# Mutating an antibody Fv against a Pseudomonas DUF305 protein

The target was a DUF305 domain-containing protein from Pseudomonas sp.

Target sequence: MTGHSMPAGGMNHGGDMKAMMKGMNDKMAGMTMTGNHDVDFAQMMRIHHQGAIDMAEMELKNGKDASMRKMAQEVIKAQKKEIATIDRFLAKNGVSTKGS

Starting Fv, with VH and VL each numbered sequentially: VH: QVQLKESGPDLVQPSQTLSLTCTVSGFSVDYYNVHWVRQPPGKGLEWVGTLYVDDYIDYNSALKSRLSISRDTSKNQVFLKLSSLETEDTAMYYCTREDATTAYEIRLDYWGQGTSVTVSS VL: DIQMTQTTSSLSASLGDRVTFSCRASQDIKKRLNWYQQKPDGTVKLLIFYTSKLESGVPSRFSGSGSGTDYSLTIANLEQEDFATYFCQQYYNGLWTFGSGTKLEIK

Backbone model:
């Protein structure tokens, strides 16, 4: 496991991705379970999907490999479609998401 | 640069069908939900409907029986059709992009300039 | 449906003033409330999302607050460009409802 290394005056890509992953994991670990399995699944999957979108957007901002950039675009598209379904489910089921 | 632009007729007759186009640039309609919002003269904003990226559509219940929303992803366009027009459908019509970073932080972050539609015999 | 009430239709104020706009929901909307500015030419711009979060590029003299059914937008140190109409908007139940708007006029 490589530790964080900071060039003078800037951030590195490895540190930025690790910070994103930690933020996503902390959100998932801190989520309060409602006891409704479908709602708990939807809330967890939304956090996971947003983390995947954030990582893919970092690839599009900083990445140079055409195949990895294409994969990132497809990830964003697919994850956003699933988030749309998740959000409609959460809104319809009237569950107060206390995470706000 | 994110832009949305509404286009269509500025004058239509009652009982006809209104057809509006929202042409977007700087983002893909595959990635962002798009809303239609209207404003009758001298009145507030009224949500018309949402086209979701998975092609699901929510409609304002008052308009649903007359309303159709669709897209053409190859042209990066969203369409609004409102049938059986009444004079009360006279309004400025906007298309606008939805952005959401969490399930709680949802907003309409970019708006078109609007297009004015008058329904008059 | 959730109704959004902006009781005041217009406010008068002078440059440099501090003004507060009020918005009330017909039920608890759990802070799912945004604020928009509409200029006289019809141009609409997002200012505040999720009650109090400032949209990128919006001056810090704009702020939002509230919870439950009662929400506010505050503009400190009014500038010429701030004389416009302000709308609140909720999205709690998956349907979108705007308030009727409050017009800010120069005194």

All structures and binding effects described here came from computational prediction, and none was measured in a laboratory.

## The VH loops and the VL edge

The first mutant combined VH Y52R with VL K30R. VH Y52 had rested against target A84 and R88, while VL K30 grazed target S96. It was a far poorer predicted binder than the starting design. No reliable pose emerged, so new contacts could not be read. An arginine beside target R88 might have been repelled, but neither mutation was tested alone.

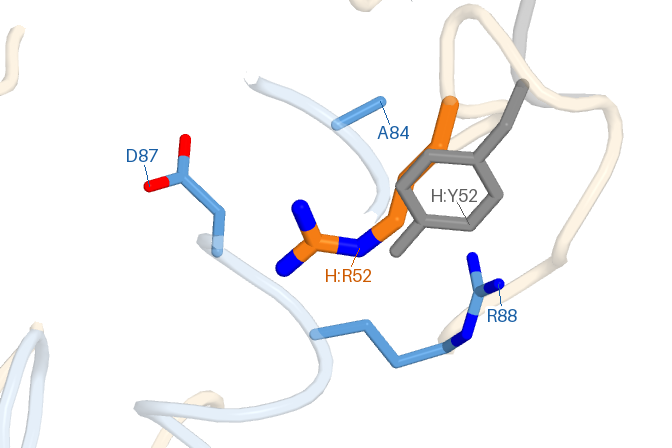
VH Y52R, with the old side chain in gray, the new one in orange, and target A84, D87 and R88 in blue. Here and below, any dashes link polar atoms that lie close in one sampled model; only those that persist from model to model count as bonds in the text.

VH Y32V and VH Y104S replaced two tyrosines, the first brushing target K80 and the second lying against target T97. The pair was computed to be strongly unfavorable. The Fv could not be placed with confidence, perhaps because the smaller side chains gave the loops less support.

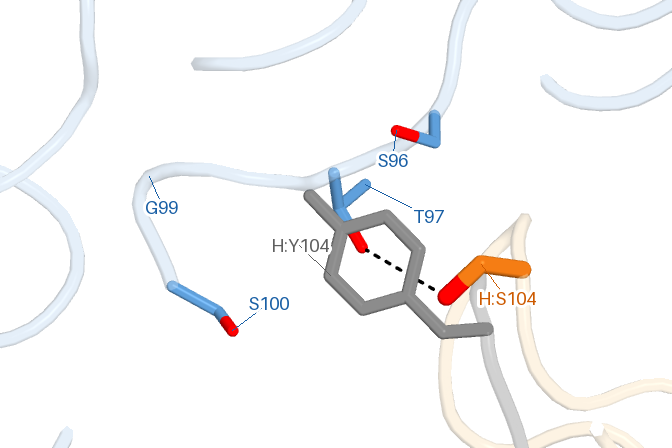
VH Y104S beside target S96, T97, G99 and S100.

Next came VH T102S with VH A103K. VH T102 had made a backbone hydrogen bond to target R46, and VH A103 lightly touched target R46 and D87. Predicted binding was much poorer, with no dependable pose. A lysine might have paired with target D87, but it also brought positive charge toward target R46, a possible source of the loss.

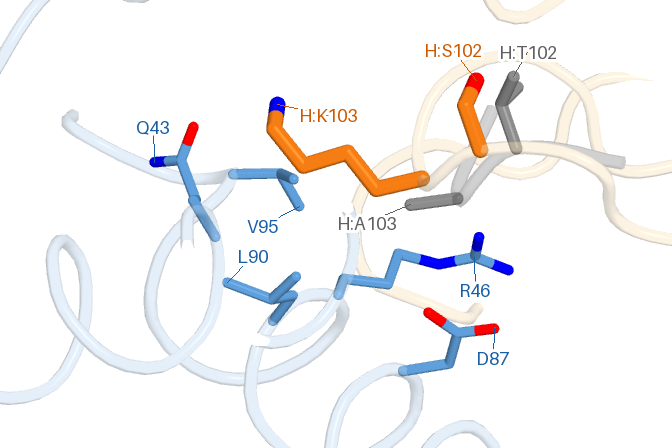
VH T102S and A103K near target Q43, R46, D87 and L90.

VH Y52P removed the ring lying on target A84 and R88, and VL N93E changed a residue at the edge of target A91. This mutant was a far poorer predicted binder, and its placement was uncertain. Proline restricts the backbone and could have distorted CDR-H2, although the added negative charge may also have mattered.

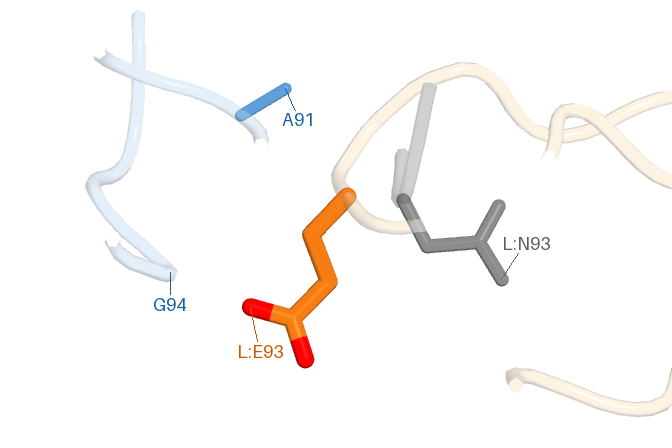
VL N93E next to target A91 and G94.

VH D30F was paired with VH Y104R. The aspartate had formed a salt bridge with target K77, and the tyrosine had contacted target T97. The computed effect was strongly unfavorable, again without a trustworthy pose. Phenylalanine cannot keep a salt bridge, which offered one explanation, but VH Y104 had been lost as well.

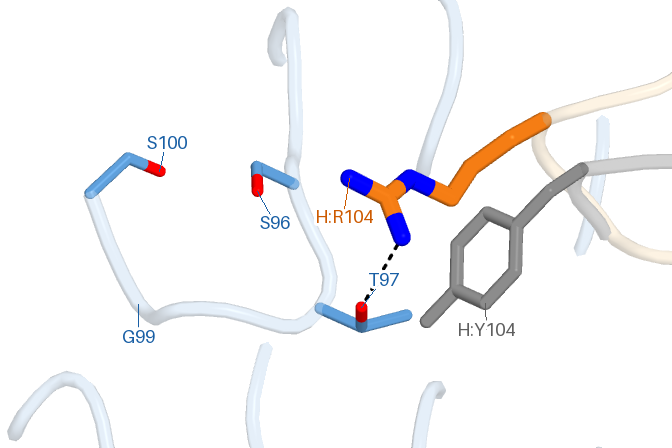
VH Y104R alongside target S96, T97, G99 and S100.

## CDR-H3 and CDR-L3

VH E98M changed a residue at the base of CDR-H3 that had no lasting contact with the target. The mutant was a better predicted binder and became the running best.

The methionine made no steady contact either, but its neighbors changed theirs. A backbone hydrogen bond to target R46 passed from VH T102 to VH A100, VH A103 met target L90, and VH Y104 hydrogen-bonded to target Q43. VH Y31 lost its bond to the backbone of target Q73. The benefit was probably indirect, with an uncharged side chain letting the loop settle differently.

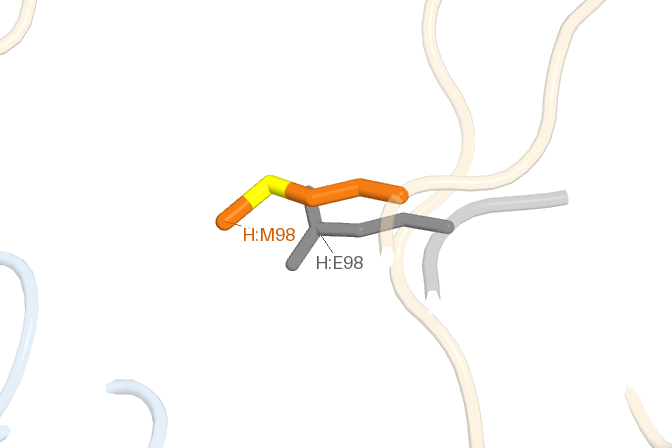
VH E98M, with no target residue near enough to be drawn.

On that background, VL G94R put a long side chain where glycine had skimmed target A91. It was computed to be unfavorable. The arginine lay against target R88 and A91, bringing two positive charges together. CDR-H3 gained contacts with target R46 but lost those with target L90 and Q43. Repulsion and the disturbed loop likely outweighed the added surface.

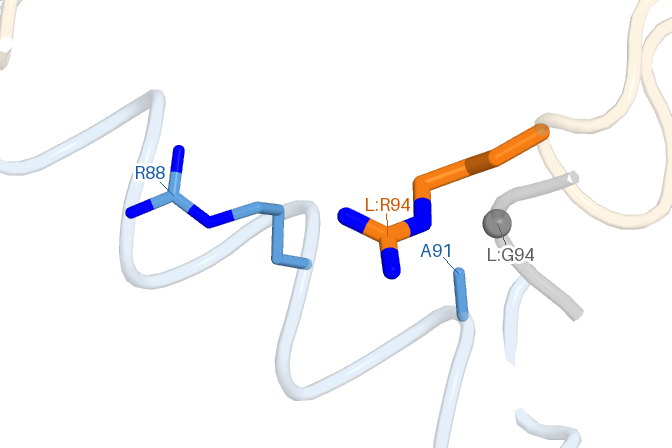
VL G94R with target R88 and A91.

VH T102W and VH A103Y enlarged two small residues, the threonine only grazing target R46 and the alanine touching target L90. The result was a better predicted binder, and both mutations joined VH E98M in the running best. The tryptophan spread over target Q43, R46 and I47, and the tyrosine covered target D87 and L90, though VH Y104 lost its bond to target Q43. The rings probably covered helical surface that the small side chains could not reach.

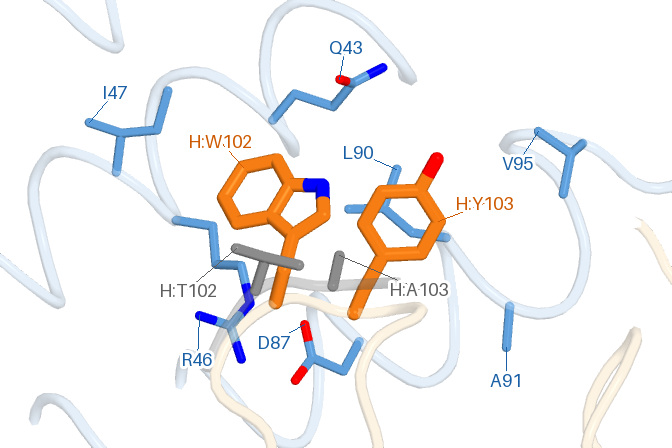
VH T102W and A103Y among target Q43, R46, I47, D87 and L90.

## Side chains along the target helices

VH D54S altered an aspartate that touched target K81, hydrogen-bonded to target T85 and formed a salt bridge with target R88. This single mutation was computed to be strongly unfavorable and left no reliable pose. Serine is shorter and neutral, so the result suggested that the carboxylate anchored CDR-H2 on this basic patch.

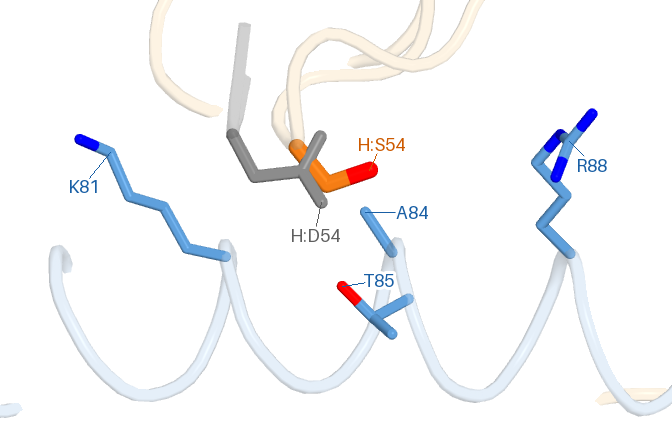
VH D54S facing target K81, A84, T85 and R88.

VH Y31W came with VL K30H. The tyrosine had lain across target I76, K77 and K80, and the lysine had just reached target V95. Predicted binding was about the same, and neither mutation was kept. The tryptophan retained the tyrosine's partners, the histidine hydrogen-bonded to target S96, and VH Y103 reached target A91. Another aromatic seemed acceptable at VH 31, but the added contacts brought no clear gain.

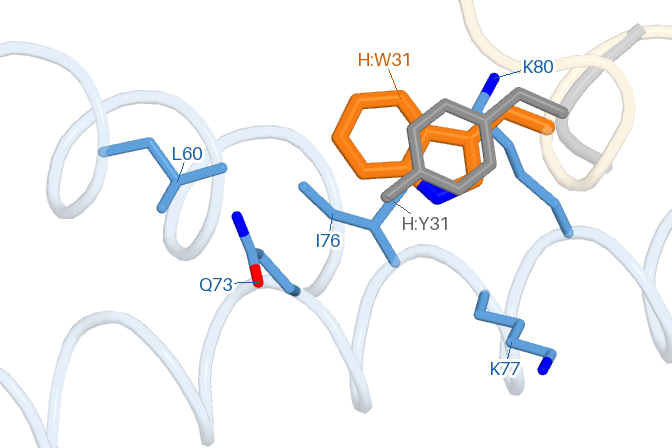
VH Y31W near target Q73, I76, K77 and K80.

VH W102F and VH Y103S shrank the tryptophan on target Q43, R46 and I47 and the tyrosine on target D87 and L90. The mutant was a much poorer predicted binder. The phenylalanine met target K27 instead, and the serine only brushed target R46, D87 and L90. New backbone hydrogen bonds from VH Y31 and T101, and a contact between VH Y104 and target K98, apparently could not replace the lost ring surface.

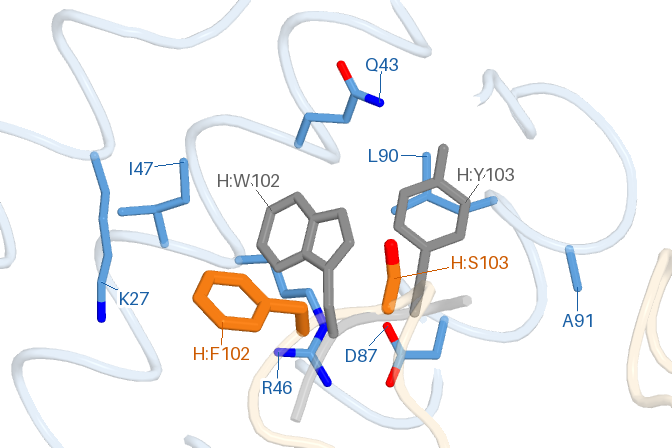
VH W102F and Y103S with target K27, R46, I47, D87 and L90.

VH Y31R replaced the ring on target I76, K77 and K80, while VL K30T shortened the lysine that grazed target V95. Together they were computed to be strongly unfavorable. The arginine kept target I76 and K80 and bonded to the backbone of target Q73, but lost target K77. The threonine met target T97. Positive charge beside the target's lysines was a plausible cause, though it was not isolated.

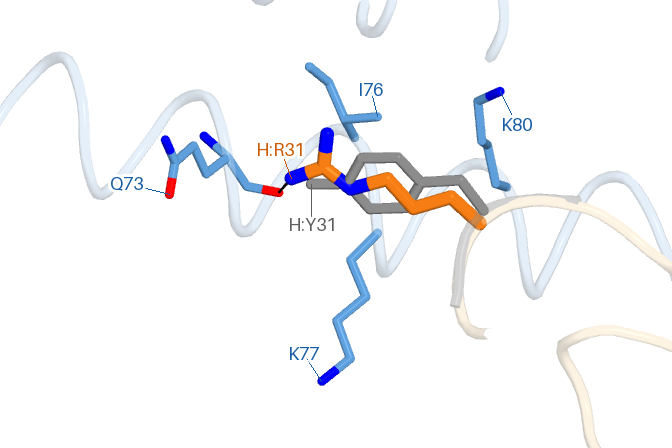
VH Y31R beside target Q73, I76, K77 and K80.

VH W102F was then made alone, changing the ring that covered target Q43, R46 and I47. It gave a poorer predicted binder. The phenylalanine scarcely reached target R46, suggesting that the size of the indole mattered. The loss was smaller than when VH Y103S accompanied it, which implied that VH Y103 also contributed.

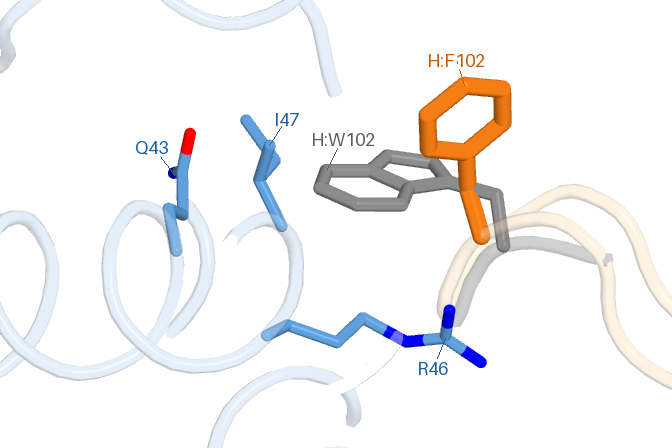
VH W102F opposite target Q43, R46 and I47.

VH Y56G removed a side chain that had leaned on target R88. Predicted binding became far poorer. Glycine kept only a marginal contact with that arginine. An aromatic ring suits the flat, charged end of arginine, and its removal probably cost that interaction and may have loosened CDR-H2.

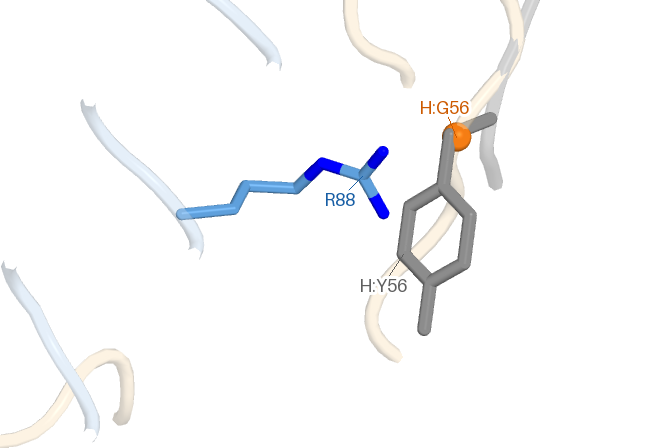
VH Y56G next to target R88.

VH A100M was combined with VH Y103F. The alanine's backbone had bonded to target R46, and the tyrosine had rested on target D87 and L90. The combination was computed to be strongly unfavorable.

The methionine kept the backbone bond, and the phenylalanine added target R46, A91 and V95 to the tyrosine's partners. The pose shifted, VH W102 left target Q43 and R46 for target K27, and VH Y31 and T101 gained backbone hydrogen bonds. These contacts did not explain so large a loss.

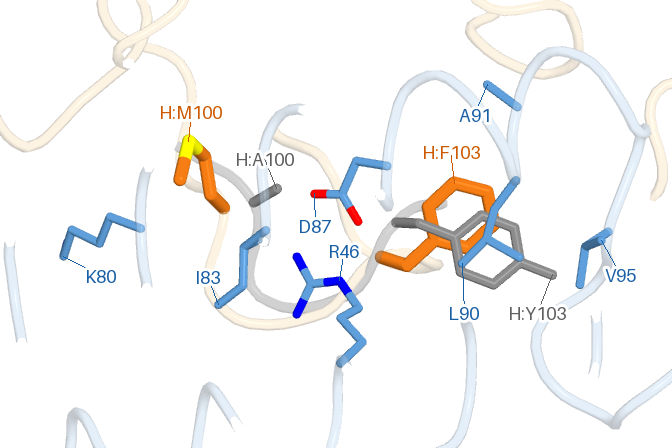
VH A100M and Y103F among target R46, D87, L90, A91 and V95.

VH Y56F took only the hydroxyl from the tyrosine against target R88. The computed effect was roughly neutral, and the running best kept its tyrosine. Phenylalanine held the same contact. Set beside the glycine mutant, this suggested that the ring mattered and the hydroxyl was dispensable.

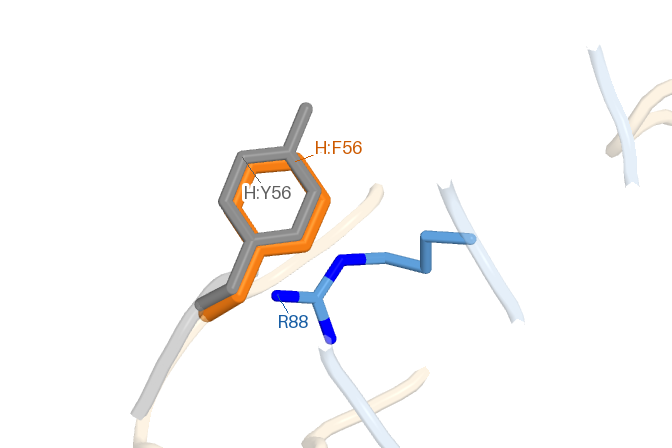
VH Y56F beside target R88.

## Around target R46, K80 and V95

VH T101Y was paired with VL Y92F. The threonine had only skimmed target R46, and the VL tyrosine had no persistent target contact. This mutant was a better predicted binder and became the running best.

VH Y101 reached target H4, M6, Q50 and D54, hydrogen-bonding to that aspartate and, through its backbone, to target R46. VL F92 settled against target V95. The pose shifted, with VH W102 exchanging target Q43 and R46 for target K27 and Q50, and the VH Y31 backbone bonding to target K80. Both the newly covered patch and the nonpolar contact with valine could have helped, and their shares were not separable.

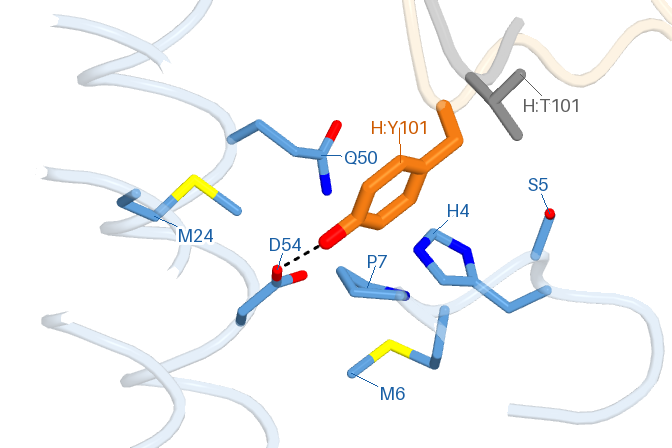
VH T101Y with target H4, M6, M24, Q50 and D54.

VH Y31D and VH Y52F changed two tyrosines. The first lay on target I76, K77 and K80, with a backbone bond to the last of these, and the second lay on target A84 and R88. The pair was computed to be unfavorable. The aspartate kept only the backbone bond, the phenylalanine retained its partners, and VH Y103 lost target D87. Lost packing at VH 31 seemed the likelier cause, even though the new charge complemented the nearby lysines.

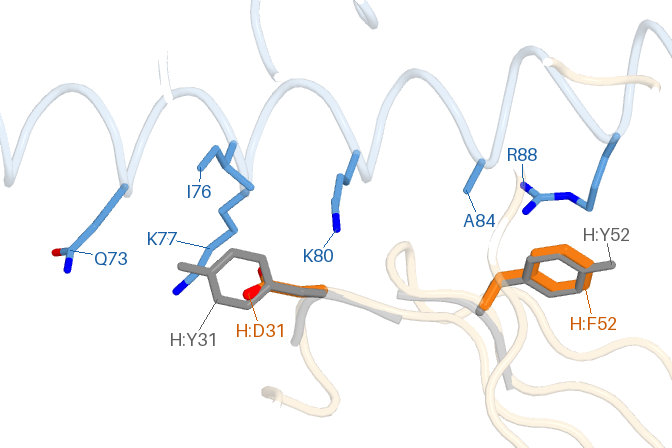
VH Y31D and Y52F along target I76, K77, K80, A84 and R88.

## The whole interface

The overall best design carried VH E98M, T101Y, T102W and A103Y, together with VL Y92F. It was a far better predicted binder than the start, and its interface was modelled with confidence.

Final Fv: VH: QVQLKESGPDLVQPSQTLSLTCTVSGFSVDYYNVHWVRQPPGKGLEWVGTLYVDDYIDYNSALKSRLSISRDTSKNQVFLKLSSLETEDTAMYYCTRMDAYWYYEIRLDYWGQGTSVTVSS VL: DIQMTQTTSSLSASLGDRVTFSCRASQDIKKRLNWYQQKPDGTVKLLIFYTSKLESGVPSRFSGSGSGTDYSLTIANLEQEDFATYFCQQYFNGLWTFGSGTKLEIK

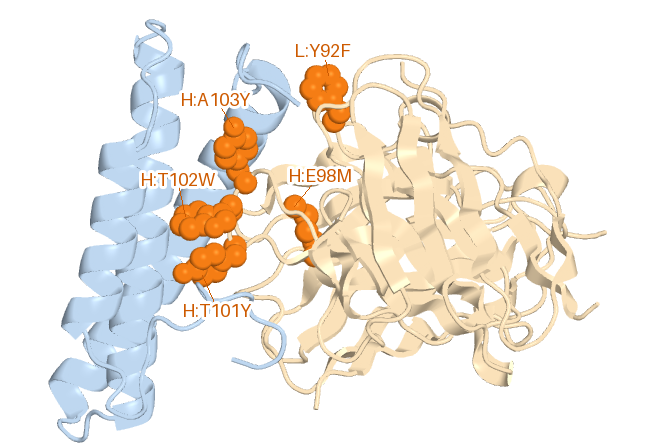
The final complex, with the target in pale blue, the Fv in pale orange and the side chains that differ from the start as orange spheres.

Along the target's basic helix, the predictions favored acidic and aromatic side chains. The clearest cases were VH D54 and a tyrosine or phenylalanine at VH 56, both against target R88. Paired mutations also supported, less directly, an aspartate at VH 30 for target K77 and rings at VH 31 and 52.

In CDR-H3, they favored methionine over glutamate at VH 98, followed by a run of large aromatics. VH Y101 reached target Q50 and D54, VH W102 covered target M24, K27, I47 and Q50, and VH Y103 lay on target D87 and L90 while bonding to target Q43. At the edge, VL F92 supplied a nonpolar contact with target V95.

The predictions disfavored mutants that brought new positive charge near target R46, K77, K80 or R88, removed the acidic anchors, or replaced interface rings with small side chains. Extra contacts alone did not guarantee a better predicted binder.